# Fitting a nanobody to a Paenibacillus carrier domain

How do you cover a greasy helical surface while accommodating the polar groups beside it? That was the problem posed by this site on a carrier domain-containing protein from Paenibacillus, where leucines, valines and alanines adjoin an aspartate, a serine and a threonine.

Target sequence: MIERRDRRELEYKVVQIVQALLGTKEVSMETCLLGQHGILDSVTAVALVVQLEQAFEISFGDEDLTLDNLSSAGTIVAFLEKRMDDKDH

Starting nanobody (VHH): QLQLVESGGGLVQAGGSLRLSCTASGRTYTMGWFRQGPGKEREFVARIRWSDGSTYYADSVKGRFTISRDNAKNTLYLQMNSLKSEDTAVYYCAAERVELPPEDFFGASWGKGTRVTVSS

Here is the predicted structure of the unmutated complex.
Amino acid sequence: MIERRDRRELEYKVVQIVQALLGTKEVSMETCLLGQHGILDSVTAVALVVQLEQAFEISFGDEDLTLDNLSSAGTIVAFLEKRMDDKDH
Amino acid sequence: QLQLVESGGGLVQAGGSLRLSCTASGRTYTMGWFRQGPGKEREFVARIRWSDGSTYYADSVKGRFTISRDNAKNTLYLQMNSLKSEDTAVYYCAAERVELPPEDFFGASWGKGTRVTVSS
Repeated sequence: MIERRDRRELEYKVVQIVQALLGTKEVSMETCLLGQHGILDSVTAVALVVQLEQAFEISFGDEDLTLDNLSSAGTIVAFLEKRMDDKDH
Repeated sequence: QLQLVESGGGLVQAGGSLRLSCTASGRTYTMGWFRQGPGKEREFVARIRWSDGSTYYADSVKGRFTISRDNAKNTLYLQMNSLKSEDTAVYYCAAERVELPPEDFFGASWGKGTRVTVSS
């Protein structure tokens, strides 16, 4: 019933995954992960996608692998919220 | 294009050990191991960063697997101890590709994989 609580849980989990991958706590919802100023190298970026798939039991298709979806923790959380409805079934 | 060749896979009993190698045809930066078990999605295993040598492991292998590299041989290793049947998979070596478009984060270079089968 409370969607804000579910979003907060997603935010914490996504940020935690990114912090572990980078070895730093200096990660916010706005930190640029991918793109021109992104801080992830390509292997770590693949690791991020795979860790998200495992943690949230989802699959990324090729059409999901975009900067609109994956450039920051904020965009990742928005994408995950949409995909969590599909996961229920 | 950078070529990656994995070796060291095979059949091993649960509780055993195996060491995987991945030899690169040229200079590498961040490298890692991924795996895909039968009927499963690809999983992250471990990565080692060039800039500071830092390592990161998936929770499922932490404490049992060790990633390392030998820069003189352009070779990445994965030491796998206390193997479980759940570790059965094709293991893939990956290396960072530089100068890729920002939106192509699957632009890592990949090996063809080496099969590990853990029997119970």

Numbering runs sequentially along each chain, without an antibody scheme. All structures and binding changes here are computational predictions, not experimental observations. A script chose the substitutions, applying them to the best design so far, which I'll call the template.

## 1. A94F + E96R + P102S + F105W

In the starting binder, A94 grazed target V43, E96 sat against the like-charged target D41, and P102 and F105 touched target Q36 and L34, respectively. Predicted binding trailed the template's by a wide margin. The variant could not be placed reliably, so contacts offered no explanation, and no single substitution could be blamed.

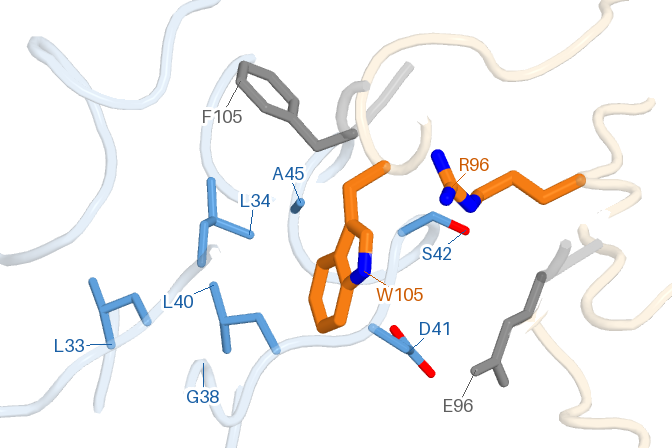
F105W and E96R near target L34, D41 and S42, with old side chains gray, new ones orange and target residues blue. These views use one predicted model apiece and draw its polar contacts as dashes; some don't hold up in repeat predictions, and the text doesn't count them.

## 2. A108L

The binder's small A108 only brushed target S42 and V43. The prediction placed A108L above the template, and it was carried forward. Leucine settled against both residues and reached target V46, probably covering nonpolar helix surface beyond the reach of a methyl group. Binder F105 also gained contact with target D41 and S42.

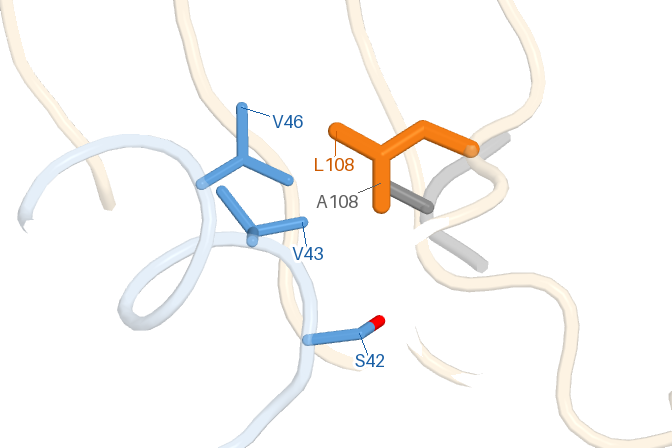
A108L beside target S42, V43 and V46.

## 3. G107A

Binder G107 had no consistent contact with the target. Against the template, G107A ranked lower for predicted binding and was dropped. The added methyl grazed target S42, while binder F105 shifted from target D41 and S42 toward L65 and L70. Glycine may permit a loop shape that alanine disturbs.

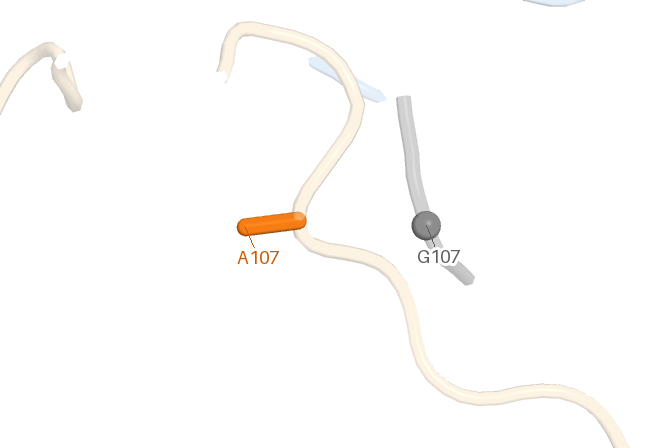
G107A, with no target residue near enough to draw.

## 4. R47K + Y56L + F105D + F106Y

Binder R47 hydrogen-bonded to target T44 and the L21 backbone, and Y56 touched target A20, L21 and Q51. F105 and F106 covered a patch including target L34 and A45. The computed effect on binding was strongly unfavorable, so the template stayed. No dependable complex emerged. Putting charge and a hydroxyl on a greasy patch could be costly, but these substitutions were not separated.

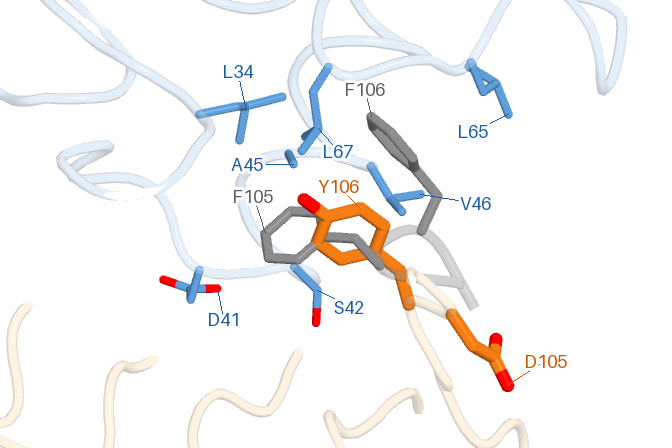
F106Y and F105D overlaid on the earlier pose, near target L34, D41, A45, V46 and L65.

## 5. E96N

Binder E96 lay against target D41, an apparently repulsive pairing of acids. With E96N, the modelled interaction was much weaker than the template's, and the design was discarded. Asparagine rested on target S42, and binder F106 lost target T66. Those small changes hardly explained so large a drop, but neutralizing a like-charge pair was evidently no automatic gain.

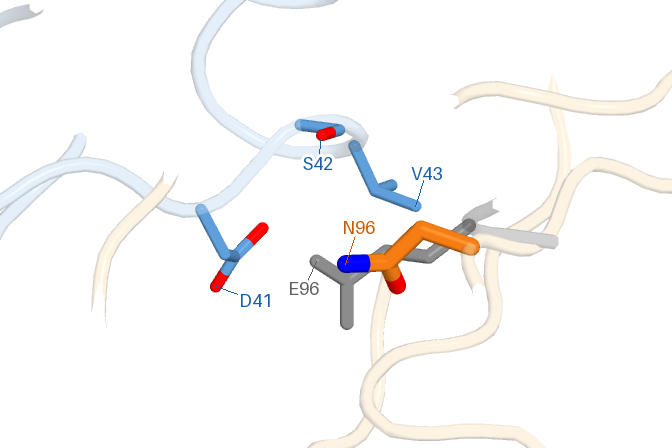
E96N beside target D41, S42 and V43.

## 6. Y56I

Binder Y56 leaned on target A20, L21 and Q51, hydrogen-bonding to the last. Predicted binding with Y56I surpassed the template's, making this the new template. Isoleucine retained only target L21, and binder R47 lost its hydrogen bond to that residue's backbone. A compact branched side chain may have suited this spot better, although the contacts alone did not account for the gain.

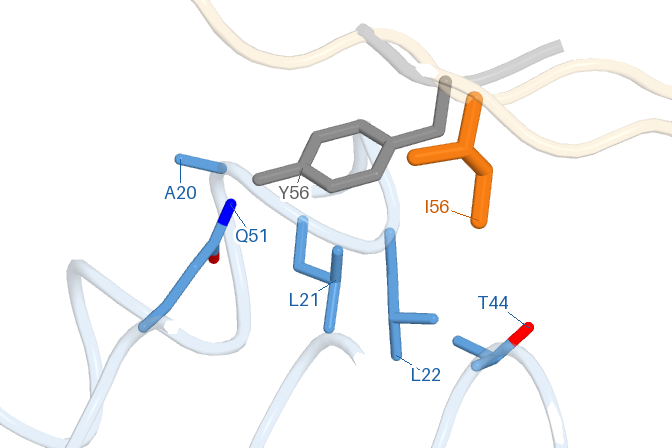
Y56I among target A20, L21, L22, T44 and Q51.

## 7. R97N

Binder R97 made only glancing contact with target S42. The calculation put R97N below the template, which was retained. Asparagine found no stable partner, and binder F105 came away from target D41, S42 and A45, suggesting an indirect effect through the loop.

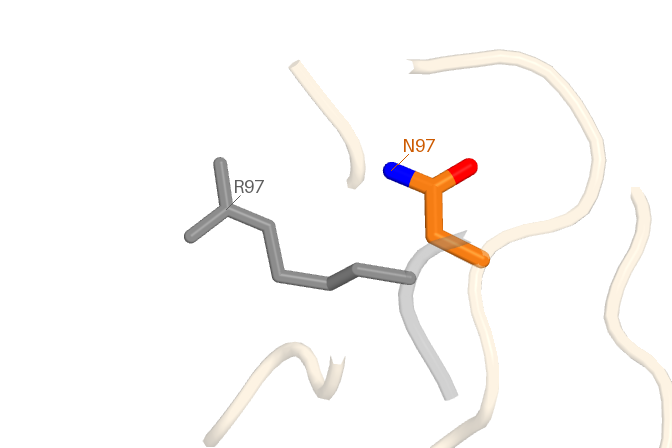
R97N, with no target residue within drawing range.

## 8. T30H

Binder T30 rested on target D41 and V43. Compared with the template, T30H ranked lower for computed binding and was not kept. Histidine touched the same pair, while binder F105 lost a contact with target L67. The cause of the decline remained unclear.

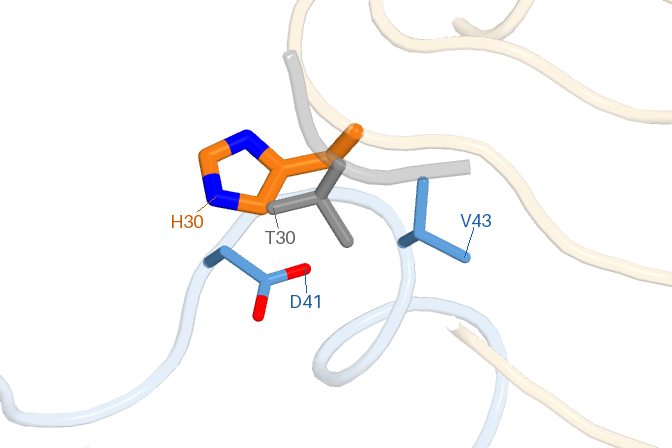
T30H next to target D41 and V43.

## 9. I56L + A95V + F106V + L108G

Binder I56 touched target L21, and A95 skimmed target V43. F106 sat among target L34, A45, V46, V49, L65, T66 and L70, while L108 covered target S42, V43 and V46. Expected binding fell far short of the template's, and the design was set aside. Its placement was uncertain. Shrinking two central hydrophobic side chains was a plausible cause, though not an isolated one.

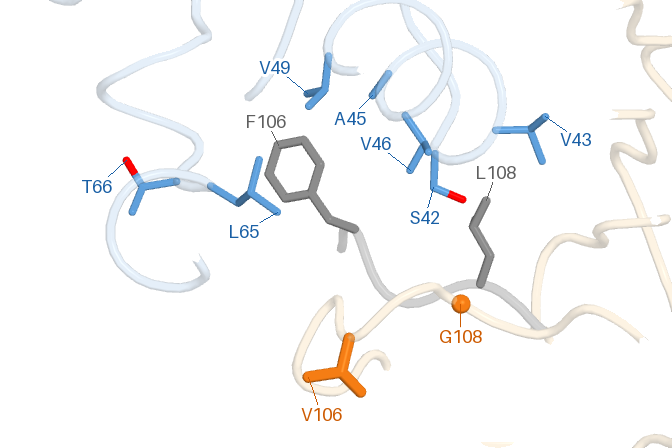
F106V and L108G superimposed on the earlier pose, near target V43, V46, V49 and L65.

## 10. L108F

Binder L108 spanned target S42, V43 and V46. The predicted effect of L108F was sharply unfavorable, so leucine stayed. Phenylalanine held only target V46, and binder F105 traded target D41, S42 and A45 for L65 and L70. Since leucine had also beaten alanine, fit probably mattered more than bulk, with alanine too short and the rigid ring too awkward.

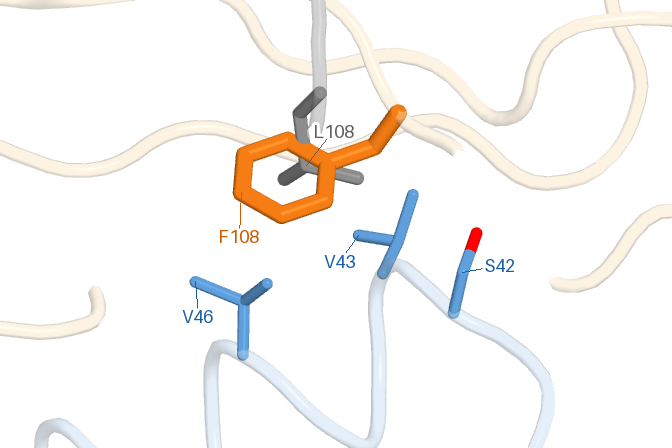
L108F alongside target S42, V43 and V46.

## 11. L100F

Binder L100 had no persistent target partner. With L100F, the modelled interaction roughly matched that of the template, which remained in place. Phenylalanine likewise stayed off the target, consistent with a tolerant position, and the contacts gained and lost elsewhere may have balanced out.

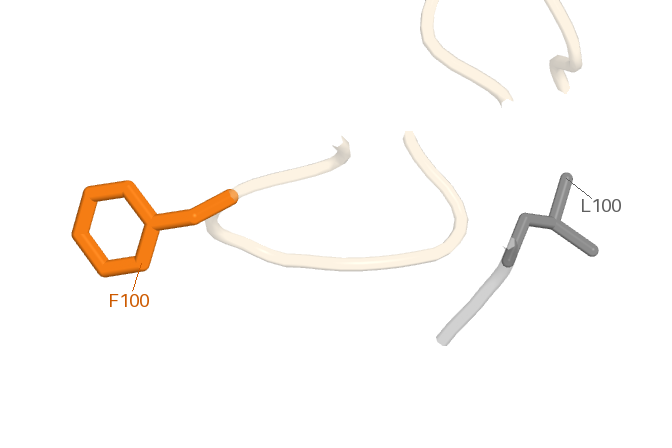
L100F, with the old binder laid onto the new pose and no target residue close enough to show.

## 12. I56Y + E99P + L100F + L108A

Binder I56 contacted target L21, L108 lay across target S42, V43 and V46, and E99 and L100 had no lasting contacts. Predicted binding lagged far behind the template's, and nothing was carried forward. Tyrosine touched target A20 and L21, but alanine scarcely reached the helix. Undoing both earlier gains probably hurt, although a contribution from proline could not be excluded.

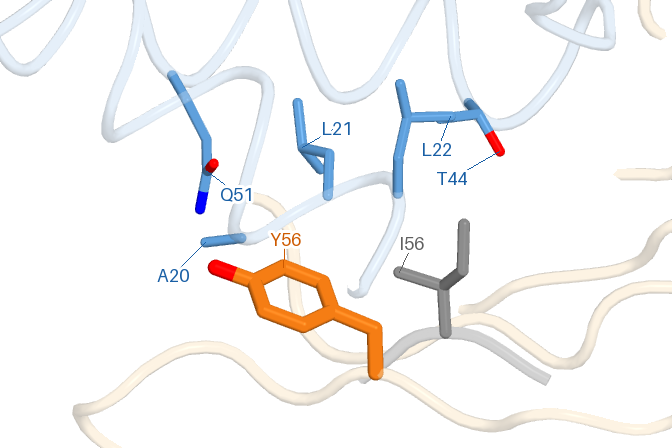
I56Y near target A20, L21, L22, T44 and Q51.

## 13. T28I + T30H + V98T + E99G

Of these binder positions, only T30 consistently touched the target, at D41 and V43. The prediction put the combination above the template, and all four substitutions were adopted. H30 kept the same partners and the others stayed out of contact, leaving the gain unexplained. T30H alone had ranked lower, so its companions apparently mattered, perhaps by altering loop shape or removing negative charge.

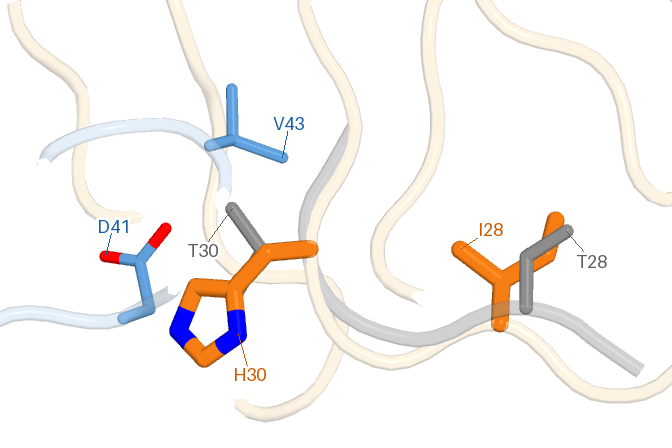
T30H and T28I, shown with target D41 and V43.

## 14. F105L

The ring of binder F105 lay over target L34, D41, S42 and A45. F105L ranked below the template for predicted binding and was rejected. Leucine kept its packing on target L34 and formed a backbone hydrogen bond to target S42, which apparently could not replace the ring's broader coverage.

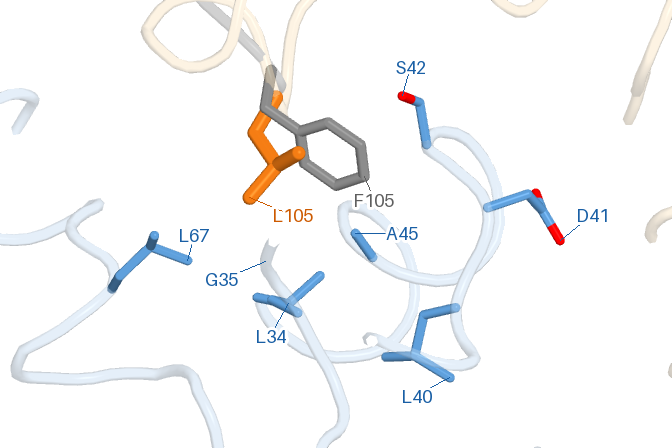
F105L amid target L34, D41, S42, A45 and L67.

## 15. H30I + T98V + F105I + L108N

Binder H30, F105 and L108 together covered target L34, D41, S42, V43, A45 and V46, while T98 had no regular partner. The computed effect was unfavorable, leaving the template unchanged. I30 preserved histidine's contacts, I105 touched target L34 and L67, and N108 gained a backbone hydrogen bond to target S42 but lost V46. Binder R47 also lost a salt bridge to target D41. Any of these losses could have contributed.

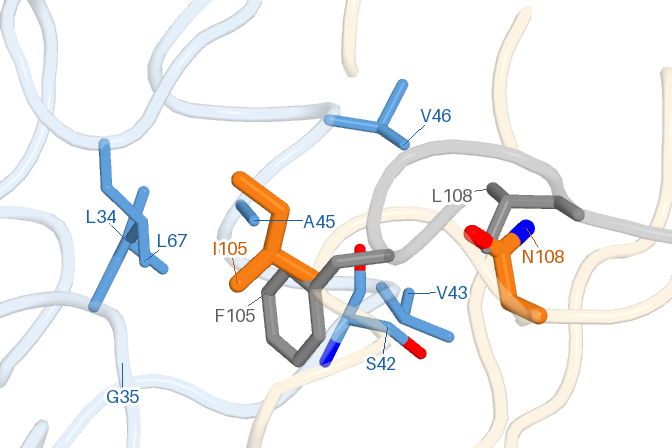
F105I and L108N near target L34, S42, V43, V46 and L67.

## 16. I56Y

In this template, binder I56 touched target L21 and T44. With I56Y, the predicted interaction was far weaker, so isoleucine stayed. Tyrosine contacted target A20 and L21, while binder R47 exchanged its salt bridge with target D41 for a hydrogen bond to the target L21 backbone. That bond had accompanied tyrosine before, suggesting that the ring encouraged a less favorable arrangement around R47.

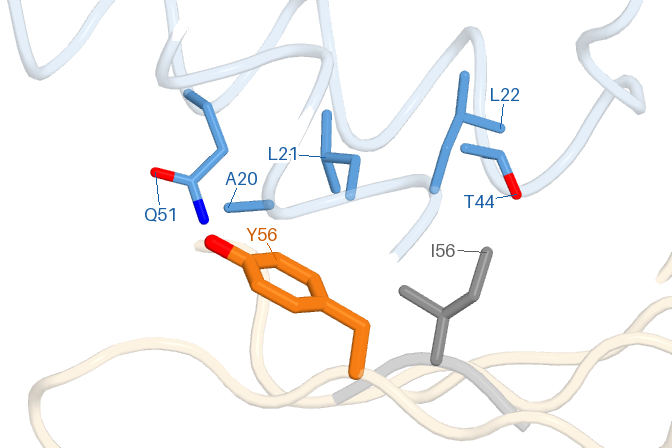
I56Y with target A20, L21, L22, T44 and Q51.

## 17. E96L + F105S + F106M + L108F

Binder E96 hydrogen-bonded to the backbone and side chain of target S42, while F105, F106 and L108 covered the surface around target L34, A45 and V46. Modelled binding trailed the template's badly, and the design was dropped. No trustworthy pose was available to explain it. L108F had already been costly alone, and losing two rings and a hydrogen-bond acceptor may have compounded that.

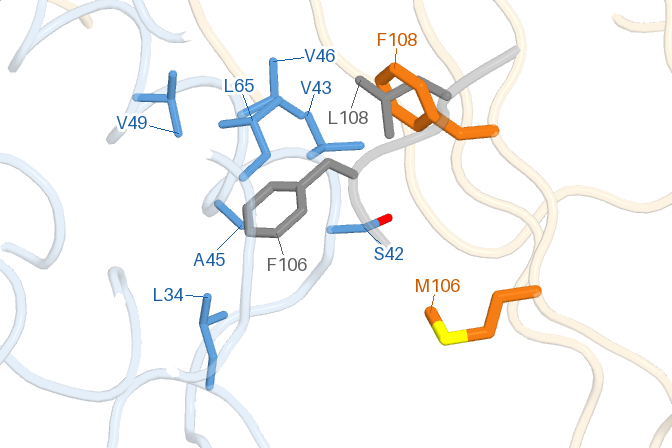
F106M and L108F laid onto the earlier pose, near target L34, V43, V46, V49 and L65.

## What this target wants from a binder

The best design was number 13, carrying T28I + T30H + Y56I + V98T + E99G + A108L relative to the start. Its predicted binding was far better than the starting nanobody's, and its interface was modelled with confidence.

Final sequence: QLQLVESGGGLVQAGGSLRLSCTASGRIYHMGWFRQGPGKEREFVARIRWSDGSTIYADSVKGRFTISRDNAKNTLYLQMNSLKSEDTAVYYCAAERTGLPPEDFFGLSWGKGTRVTVSS

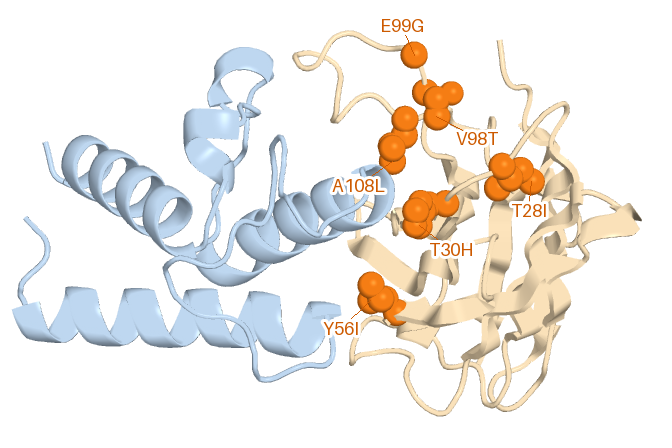
The whole final complex, with the target pale blue, the binder pale orange and side chains that differ from the start as orange spheres.

The predictions favored a closely fitted hydrophobic center: binder leucine 108 over target V43 and V46, phenylalanine 105 across target L34 and A45, and isoleucine rather than tyrosine at 56 against target L21. Binder F106 filled the patch around target V49, L65 and L70, though it was never changed alone. Binder F34 and F44 added further helix packing but were not varied.

At the polar edge, the favored arrangement paired binder R47 with target D41 and T44, and binder E96 with target S42 despite the neighboring acid. Binder H30 was favored only as part of a combination.

The predictions argued against alanine or phenylalanine at binder position 108, a smaller side chain at 105, asparagine at 96 or 97, and even a methyl on G107. They also disfavored every design that changed several of the central hydrophobic residues at once.